The binder covers a stretch of β-sheet and the neighbouring loops on a bacterial CheW-like domain-containing protein, a surface where hydrophobic side chains lie among charged ones.

Target sequence: MVSAPREVLLFTLAGQRYGLPTEDVRELVRAVRLTPLPRAPDVVEGLLNLHGQLLPVLDLRRRFRHPARPLSAFDHLIVAQAGPRQVALRVDRAEGLRVVAPEEWDETPRELPGVGYVTGAAKLEDGLVLVHDLRGFLSEAESLALDAALVASTERA

Starting sequence of the 63-residue minibinder: MSREERSRRRALAQIRFIRRNPEAAREFFASMGYTEESFRAFVEFMKRALRRFYGIPPEELLQ

Backbone model:
């Protein structure tokens, strides 16, 4: 059986290119005004109301330690499944889908100790792109704090 | 400069930035949950990928 090609969504932060597996991506939306979420972890910028569901928005510039930037109408939000929760990822630009042949993919070792937020590297014509596992974008402590903030928000409603 | 040569230079720049800024790289990976051991393994993975994809030998990564 021949390995199937891998499909990734490319996005940029501060001129740097990153990848996400497309199976984690649900939709792309334009940046809109967010509802504040008191007591959320710093990486959580606020809530996106998407079709009546409130999704936490993660500031990926902050996560990847790029200089902070105010939300812009040109920013994209990637709606994705990050383990047990659906989130929106604020990125500078979603650049589109790429099919990566098996020979252009190098998977990180599965025995890598600790958190493996990079699932592998894709060789593209303009460089090497790291493909990320969204489940590593929130620490366990940040996930608990987010859950608590979300519960508090609904109880005050 | 050819597209392949430009791609090779960009890939080198990525890993050299990590090597030249070890404290910032270590702090970043620690904030993402990497231990010292897993950070070192990730760096070795990156070196392997660069060798595999671009033929960049380990000695060139140390420049």
């Amino acid at each position: 059986m021949v390995s199937a090609p891998r499909e990734v969504l490319l996005f940029t932060l501060a001129g740097q290119r990153y990848g996400l597996p497309t199976e984690d991506v649900r939709e792309l939306v334009r940046a809109v005004r967010l509802t504040p979420l008191p007591r959320a972890p710093d990486v959580v910028e606020g809530l996106l109301n998407l079709h009546g569901q409130l999704l936490p928005v993660l500031d990926l510039r902050r996560r990847f330690r790029h200089p902070a930037r105010p939300l812009s109408a040109f920013d994209h939000l990637i709606v994705a499944q990050a383990g047990p929760r659906q989130v929106a990822l604020r990125v500078d630009r979603a650049e589109g889908l790429r099919v990566v042949a098996p020979e252009e993919w190098d998977e990180t070792p599965r025995e890598l100790p600790g958190v493996g937020y990079v699932t592998g590297a894709a060789k593209l014509e303009d460089g090497l792109v790291l493909v990320h596992d969204l489940r590593g974008f929130l620490s366990e402590a940040e996930s608990l704090a987010l859950d608590a903030a979300l519960v508090a928000s609904t109880e005050r409603a | 400069m050819s597209r392949e040569e430009r791609s090779r230079r960009r890939a080198l720049a990525q890993i050299r930035f990590i090597r030249r800024n070890p404290e910032a790289a270590r702090e970043f990976f620690a904030s993402m949950g990497y231990t010292e051991e897993s950070f070192r393994a990730f760096v070795e993975f990156m070196k392997r990928a660069l060798r595999r994809f671009y033929g960049i030998p380990p000695e060139e990564l140390l420049q």

Initially, the binder's third helix lies across target Asp106, Ala121 and Leu130, its first helix meets the loop around target Glu125, and its second reaches target Phe64 and Arg65. All structures and outcomes here are computed, and none has been confirmed by experiment. Each candidate adds mutations to the best binder so far, called the reference.

How does M32P affect the starting binder? It probably matches the reference, which stays unchanged. In a binder loop, Met32 rests against target Arg63, Tyr117 and Phe137, whereas proline meets Ser139. Binder Ser31 takes up contact with Tyr117, so nearby adjustments may offset the loss.

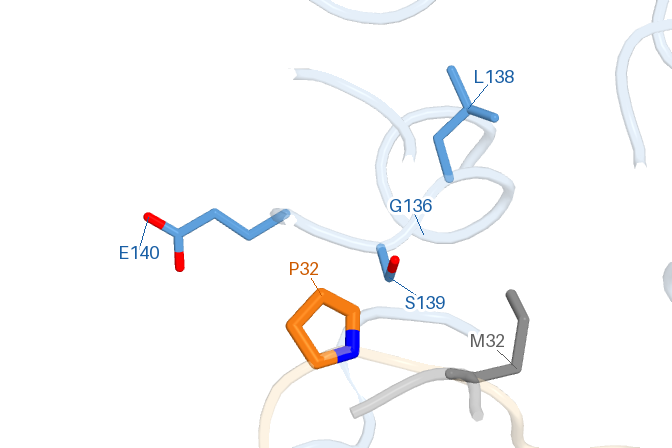
M32P near target Leu138 and Ser139, with the old side chain gray, the new one orange and target residues blue. In every panel, a dashed line is a polar contact in that particular model; the text follows the consensus of the predictions, so the two can differ.

Would binding be better or worse after S7A/F45W/A49V? Better, by prediction, and this becomes the reference. On the third helix, Trp45 adds a hydrogen bond to target Asp106 and reaches Val118 and Leu130, while Val49 settles against Asp106, Ala121 and Leu128. Ala7 gives up serine's hydrogen bonds to the target backbone. Fuller packing plausibly outweighs that cost, though this candidate cannot separate the mutations.

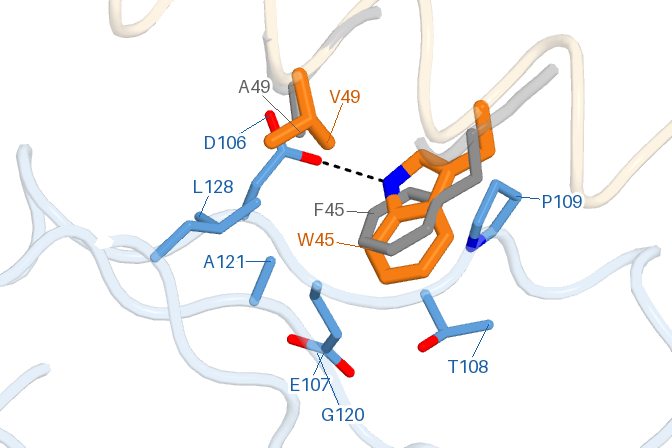
F45W/A49V with target Asp106, Pro109, Ala121 and Leu128.

Suppose R3K/F17H/F28H were present. Would the binder be poorer? No, it should be about as good, and the reference stands. Lys3 preserves the salt bridge to target Glu125, His17 only grazes target Gln16, and His28 keeps phenylalanine's contact with target Arg65 while adding Phe64.

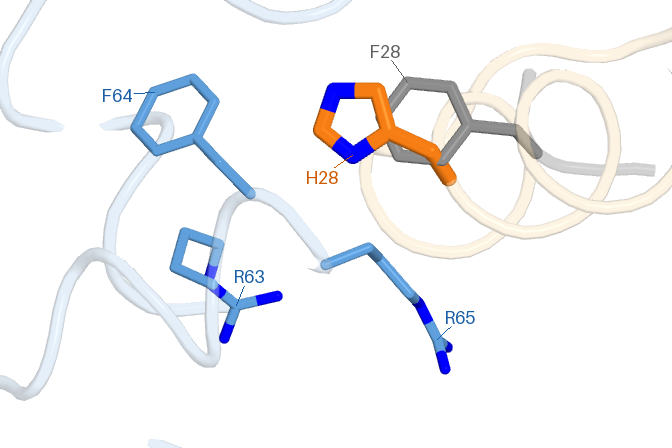
F28H beside target Arg63, Phe64 and Arg65.

How does A41E/W45L compare with the reference? It probably underperforms and is dropped. Glu41 gains packing against target Pro109 and Leu112, but Leu45 lacks tryptophan's hydrogen bond and no longer reaches target Val118, Ala121 or Leu130. Leucine may be too small to cover this patch.

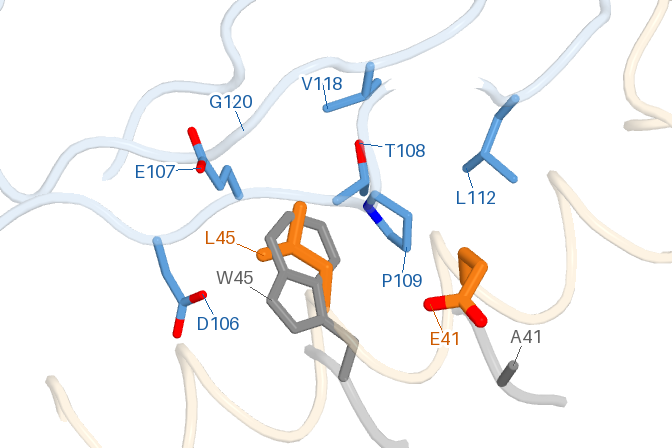
A41E/W45L with target Asp106, Pro109 and Leu112.

Would R3K/I15M strengthen or weaken binding? It is predicted to strengthen it, and both mutations are kept. Lys3 still touches target Glu125 but loses arginine's salt bridge and its contact with Asp126. Met15, like isoleucine before it, has no lasting target contact. These contacts do not explain the gain.

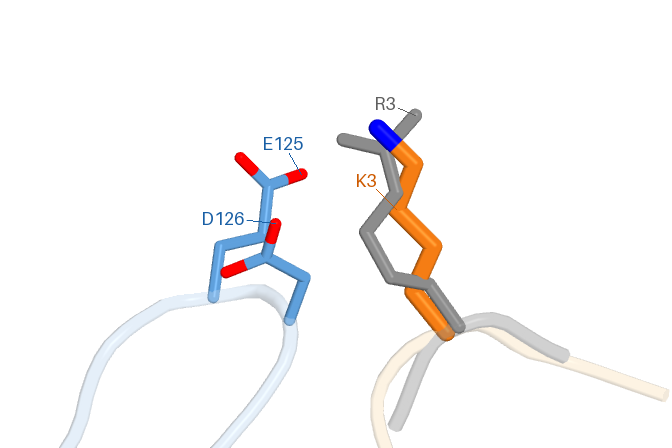
R3K beside target Glu125 and Asp126.

If F28M/R52K were introduced, would binding suffer? No, it is expected to be similar, and neither mutation is kept. Met28 holds target Arg65 but releases Phe64. Lys52 loses arginine's hydrogen bond to the backbone of target Glu103, yet retains the one to Trp105 and the salt bridge to Asp106, suggesting that either positive side chain serves.

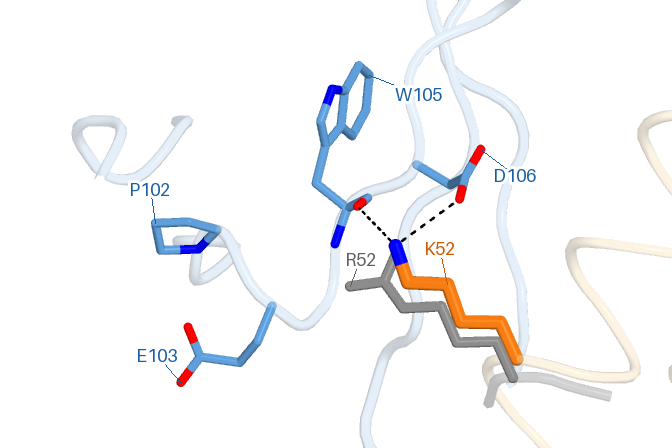
R52K with target Glu103, Trp105 and Asp106.

What does W45R/F53L do to this binder? It probably falls far below the reference and is discarded. Beforehand, Trp45 spans the target from Asp106 to Ala121, and Phe53 lies against target Trp105, Lys123 and Leu128. The candidate cannot be placed reliably, so its contacts are unknown, but losing both aromatic side chains may remove the core of the interface.

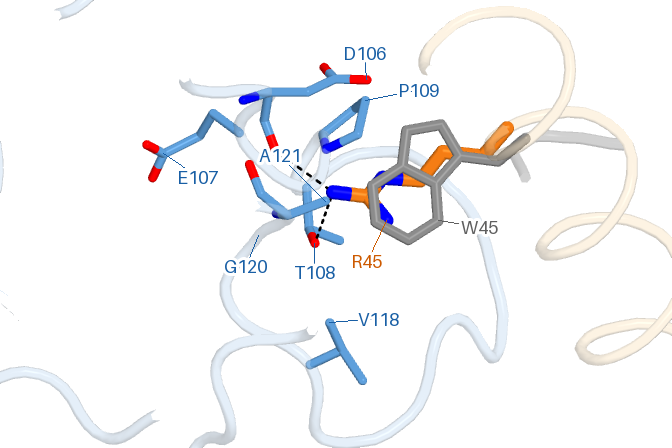
W45R with target Asp106, Pro109 and Val118.

Would the binder do better or worse with F28R/V49K/R52Y? Far worse, according to the prediction, so the reference stays. No trustworthy bound arrangement emerges. Lysine puts a charge where Val49 meets target Ala121 and Leu128, tyrosine cannot form Arg52's salt bridge to target Asp106, and Arg28 replaces a ring beside positive target Arg65. Any of these could contribute.

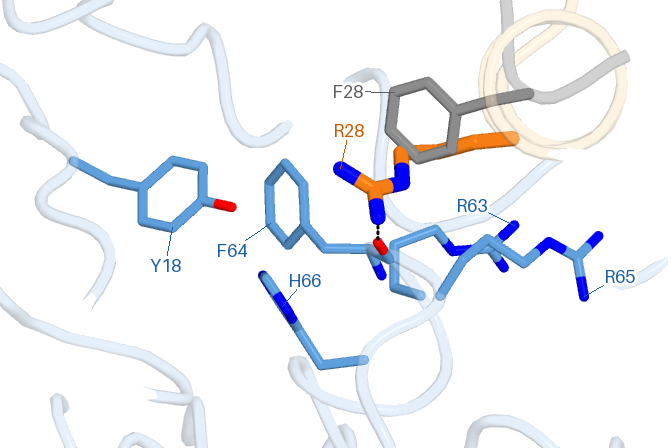
F28R near target Tyr18, Phe64 and Arg65.

Suppose the binder carried Y34Q/A41M. Would it be poorer? Yes, as modelled, and the pair is dropped. Loop position 34 trades target Val115 for Tyr117, while Met41 keeps alanine's contact with target Leu112 and adds Glu111. The contacts offer no clear reason for the decline.

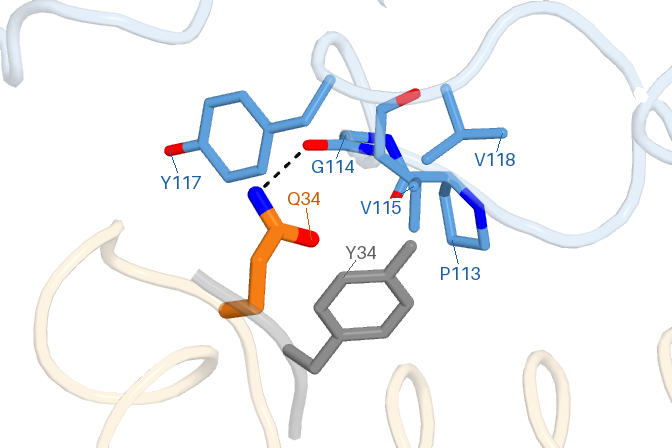
Y34Q near target Val115, Tyr117 and Val118.

How does V49A fare against the reference? It probably underperforms, so valine stays. Alanine still touches target Asp106 but falls short of Ala121 and Leu128, and binder Phe53 loses a hydrogen bond to target Lys123. Although neighbours gain some packing, this lone reversal suggests that valine's extra methyl groups usefully fill a hydrophobic space.

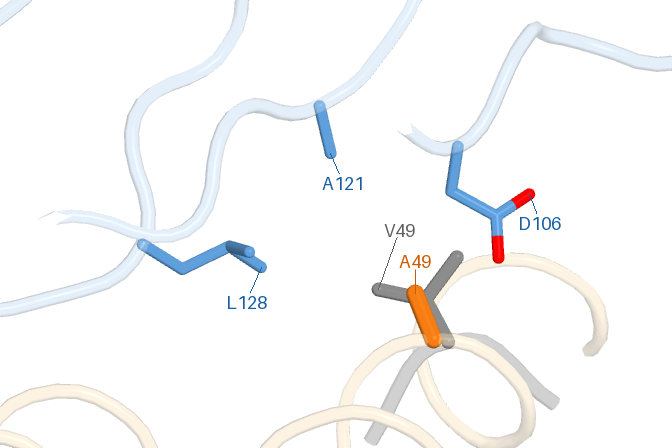
V49A with target Asp106, Ala121 and Leu128.

Is binding better or worse after M32P/W45E? Worse, by prediction, and neither mutation is kept. Pro32 moves from target Arg63 to Ser139. Glu45 sheds most of tryptophan's packing and replaces its hydrogen bond to target Asp106 with a nearby like charge. Since M32P alone makes little difference in the starting binder, glutamate is the likelier cause.

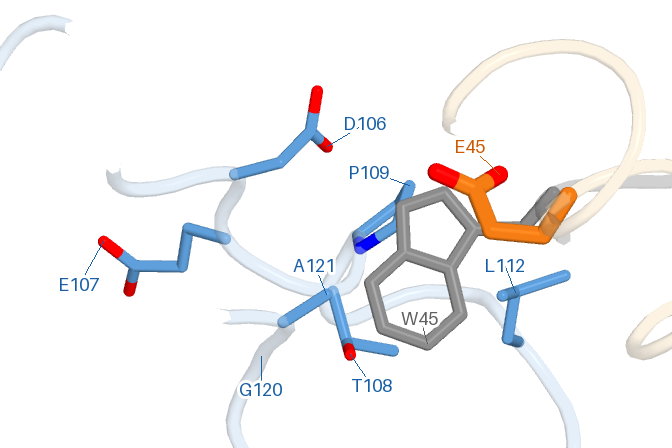
W45E with target Asp106, Pro109 and Leu112.

With F28H/S31G in place, would the binder be poorer? No, it is predicted to be better and becomes the reference. His28 leaves target Phe64 and Arg65 to brush target Tyr18, Val118, Leu130 and His132, while Gly31 loses serine's faint contacts. Binder Met15 and Phe29 gain packing on target Leu128 and Val115, respectively. Glycine may let this region resettle, but neither mutation is tested alone.

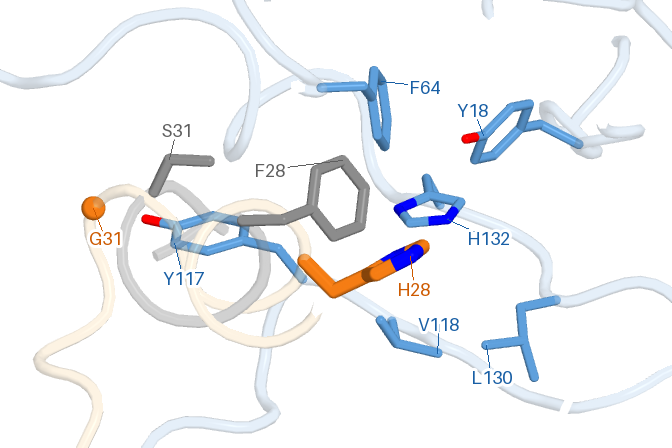
F28H/S31G with target Tyr18, Phe64, Val118 and His132.

How does Q14L/A41W measure up? It probably trails the reference and is set aside. Leu14 loses glutamine's light touch on target Leu128, and Trp41, despite its bulk, meets only target Leu112, as alanine does. Binder Met15 and Phe29 lose their new contacts, perhaps reflecting a disturbed fit.

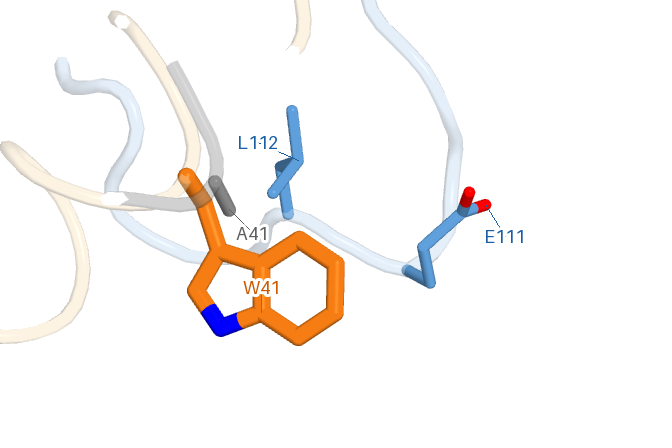
A41W beside target Glu111 and Leu112.

Would E27L help or hinder binding? It is predicted to help and is carried forward. On the second helix, Glu27 lies against target Phe64, whereas leucine leans on Arg65, possibly along its hydrocarbon stem. Binder His28 gains a backbone hydrogen bond to target Tyr18 and Lys3 forms a salt bridge with target Glu125, so the benefit may be partly indirect.

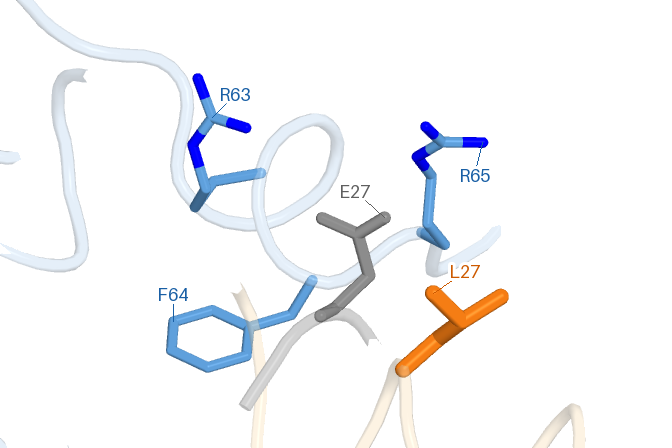
E27L beside target Arg63, Phe64 and Arg65.

Suppose S38M/Y54R were added. Would binding be poorer? Yes, far poorer in the prediction, and the reference stands. On the third helix, Ser38 skims target Gly114 and Tyr54 rests against target Lys123, but the candidate has no dependable placement to compare. Crowding by methionine and repulsion between arginine and Lys123 are both possible.

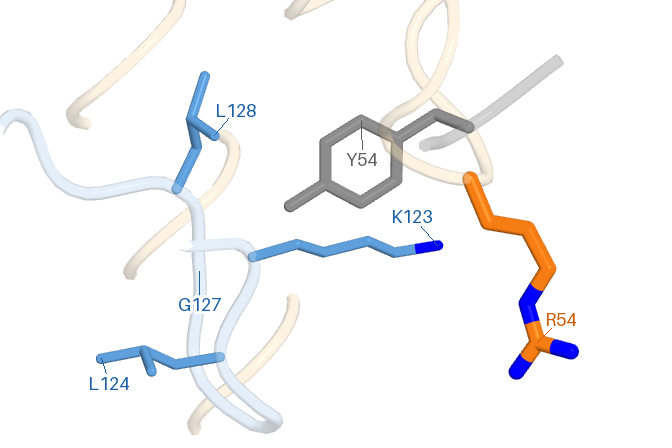
Y54R near target Lys123, Leu124 and Leu128.

What is the effect of R19E? The candidate probably underperforms the reference, so arginine stays. Neither side chain at this first-helix position holds a contact with the target. Elsewhere, binder Leu27 loses target Arg65, and His28 loses target Tyr18 and His66. The charge reversal may act through the binder's own shape or electrostatics.

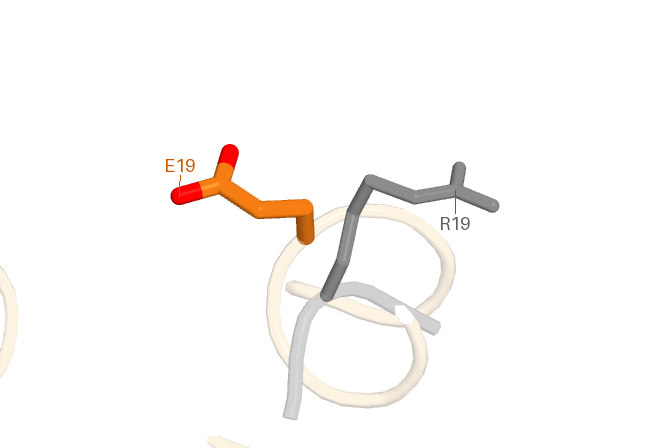
R19E, with no target residue close enough to draw.

The best design overall is the E27L candidate, which carries R3K/S7A/I15M/E27L/F28H/S31G/F45W/A49V and is predicted to bind far better than the starting binder.

Final sequence: MSKEERARRRALAQMRFIRRNPEAARLHFAGMGYTEESFRAFVEWMKRVLRRFYGIPPEELLQ

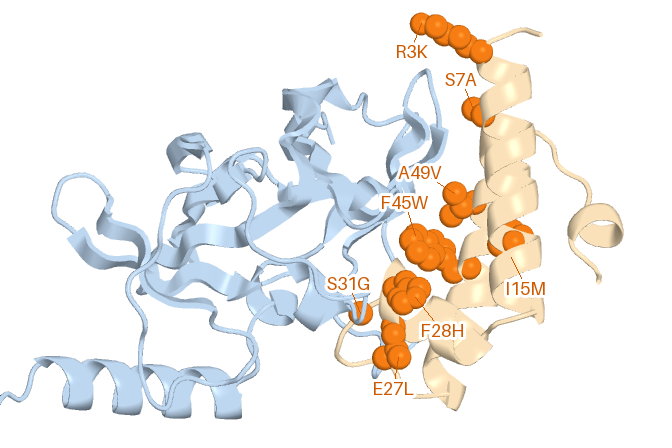
The final complex, with the target pale blue, the binder pale orange and side chains that differ from the start as orange spheres.

The predictions favor an interface carried by the binder's third helix. Tryptophan at 45 covers the sheet and hydrogen-bonds to target Asp106, valine at 49 fills the space by target Ala121 and Leu128, a positive side chain at 52 pairs with Asp106, and aromatic rings at 53 and 54 meet target Lys123. Of these, only position 49 is tested alone. Binder Phe42 and Met46, never varied, add hydrophobic contact with target Leu130. Around the second helix, the predictions favor leucine at 27 and the pairing of His28 with Gly31.

They disfavor alanine at 49 and glutamate at 19. With less certainty, because the mutations come in groups, they also argue against replacing the rings at 34, 45, 53 or 54, placing charge at 45 or 49, and enlarging the binder's Ala41.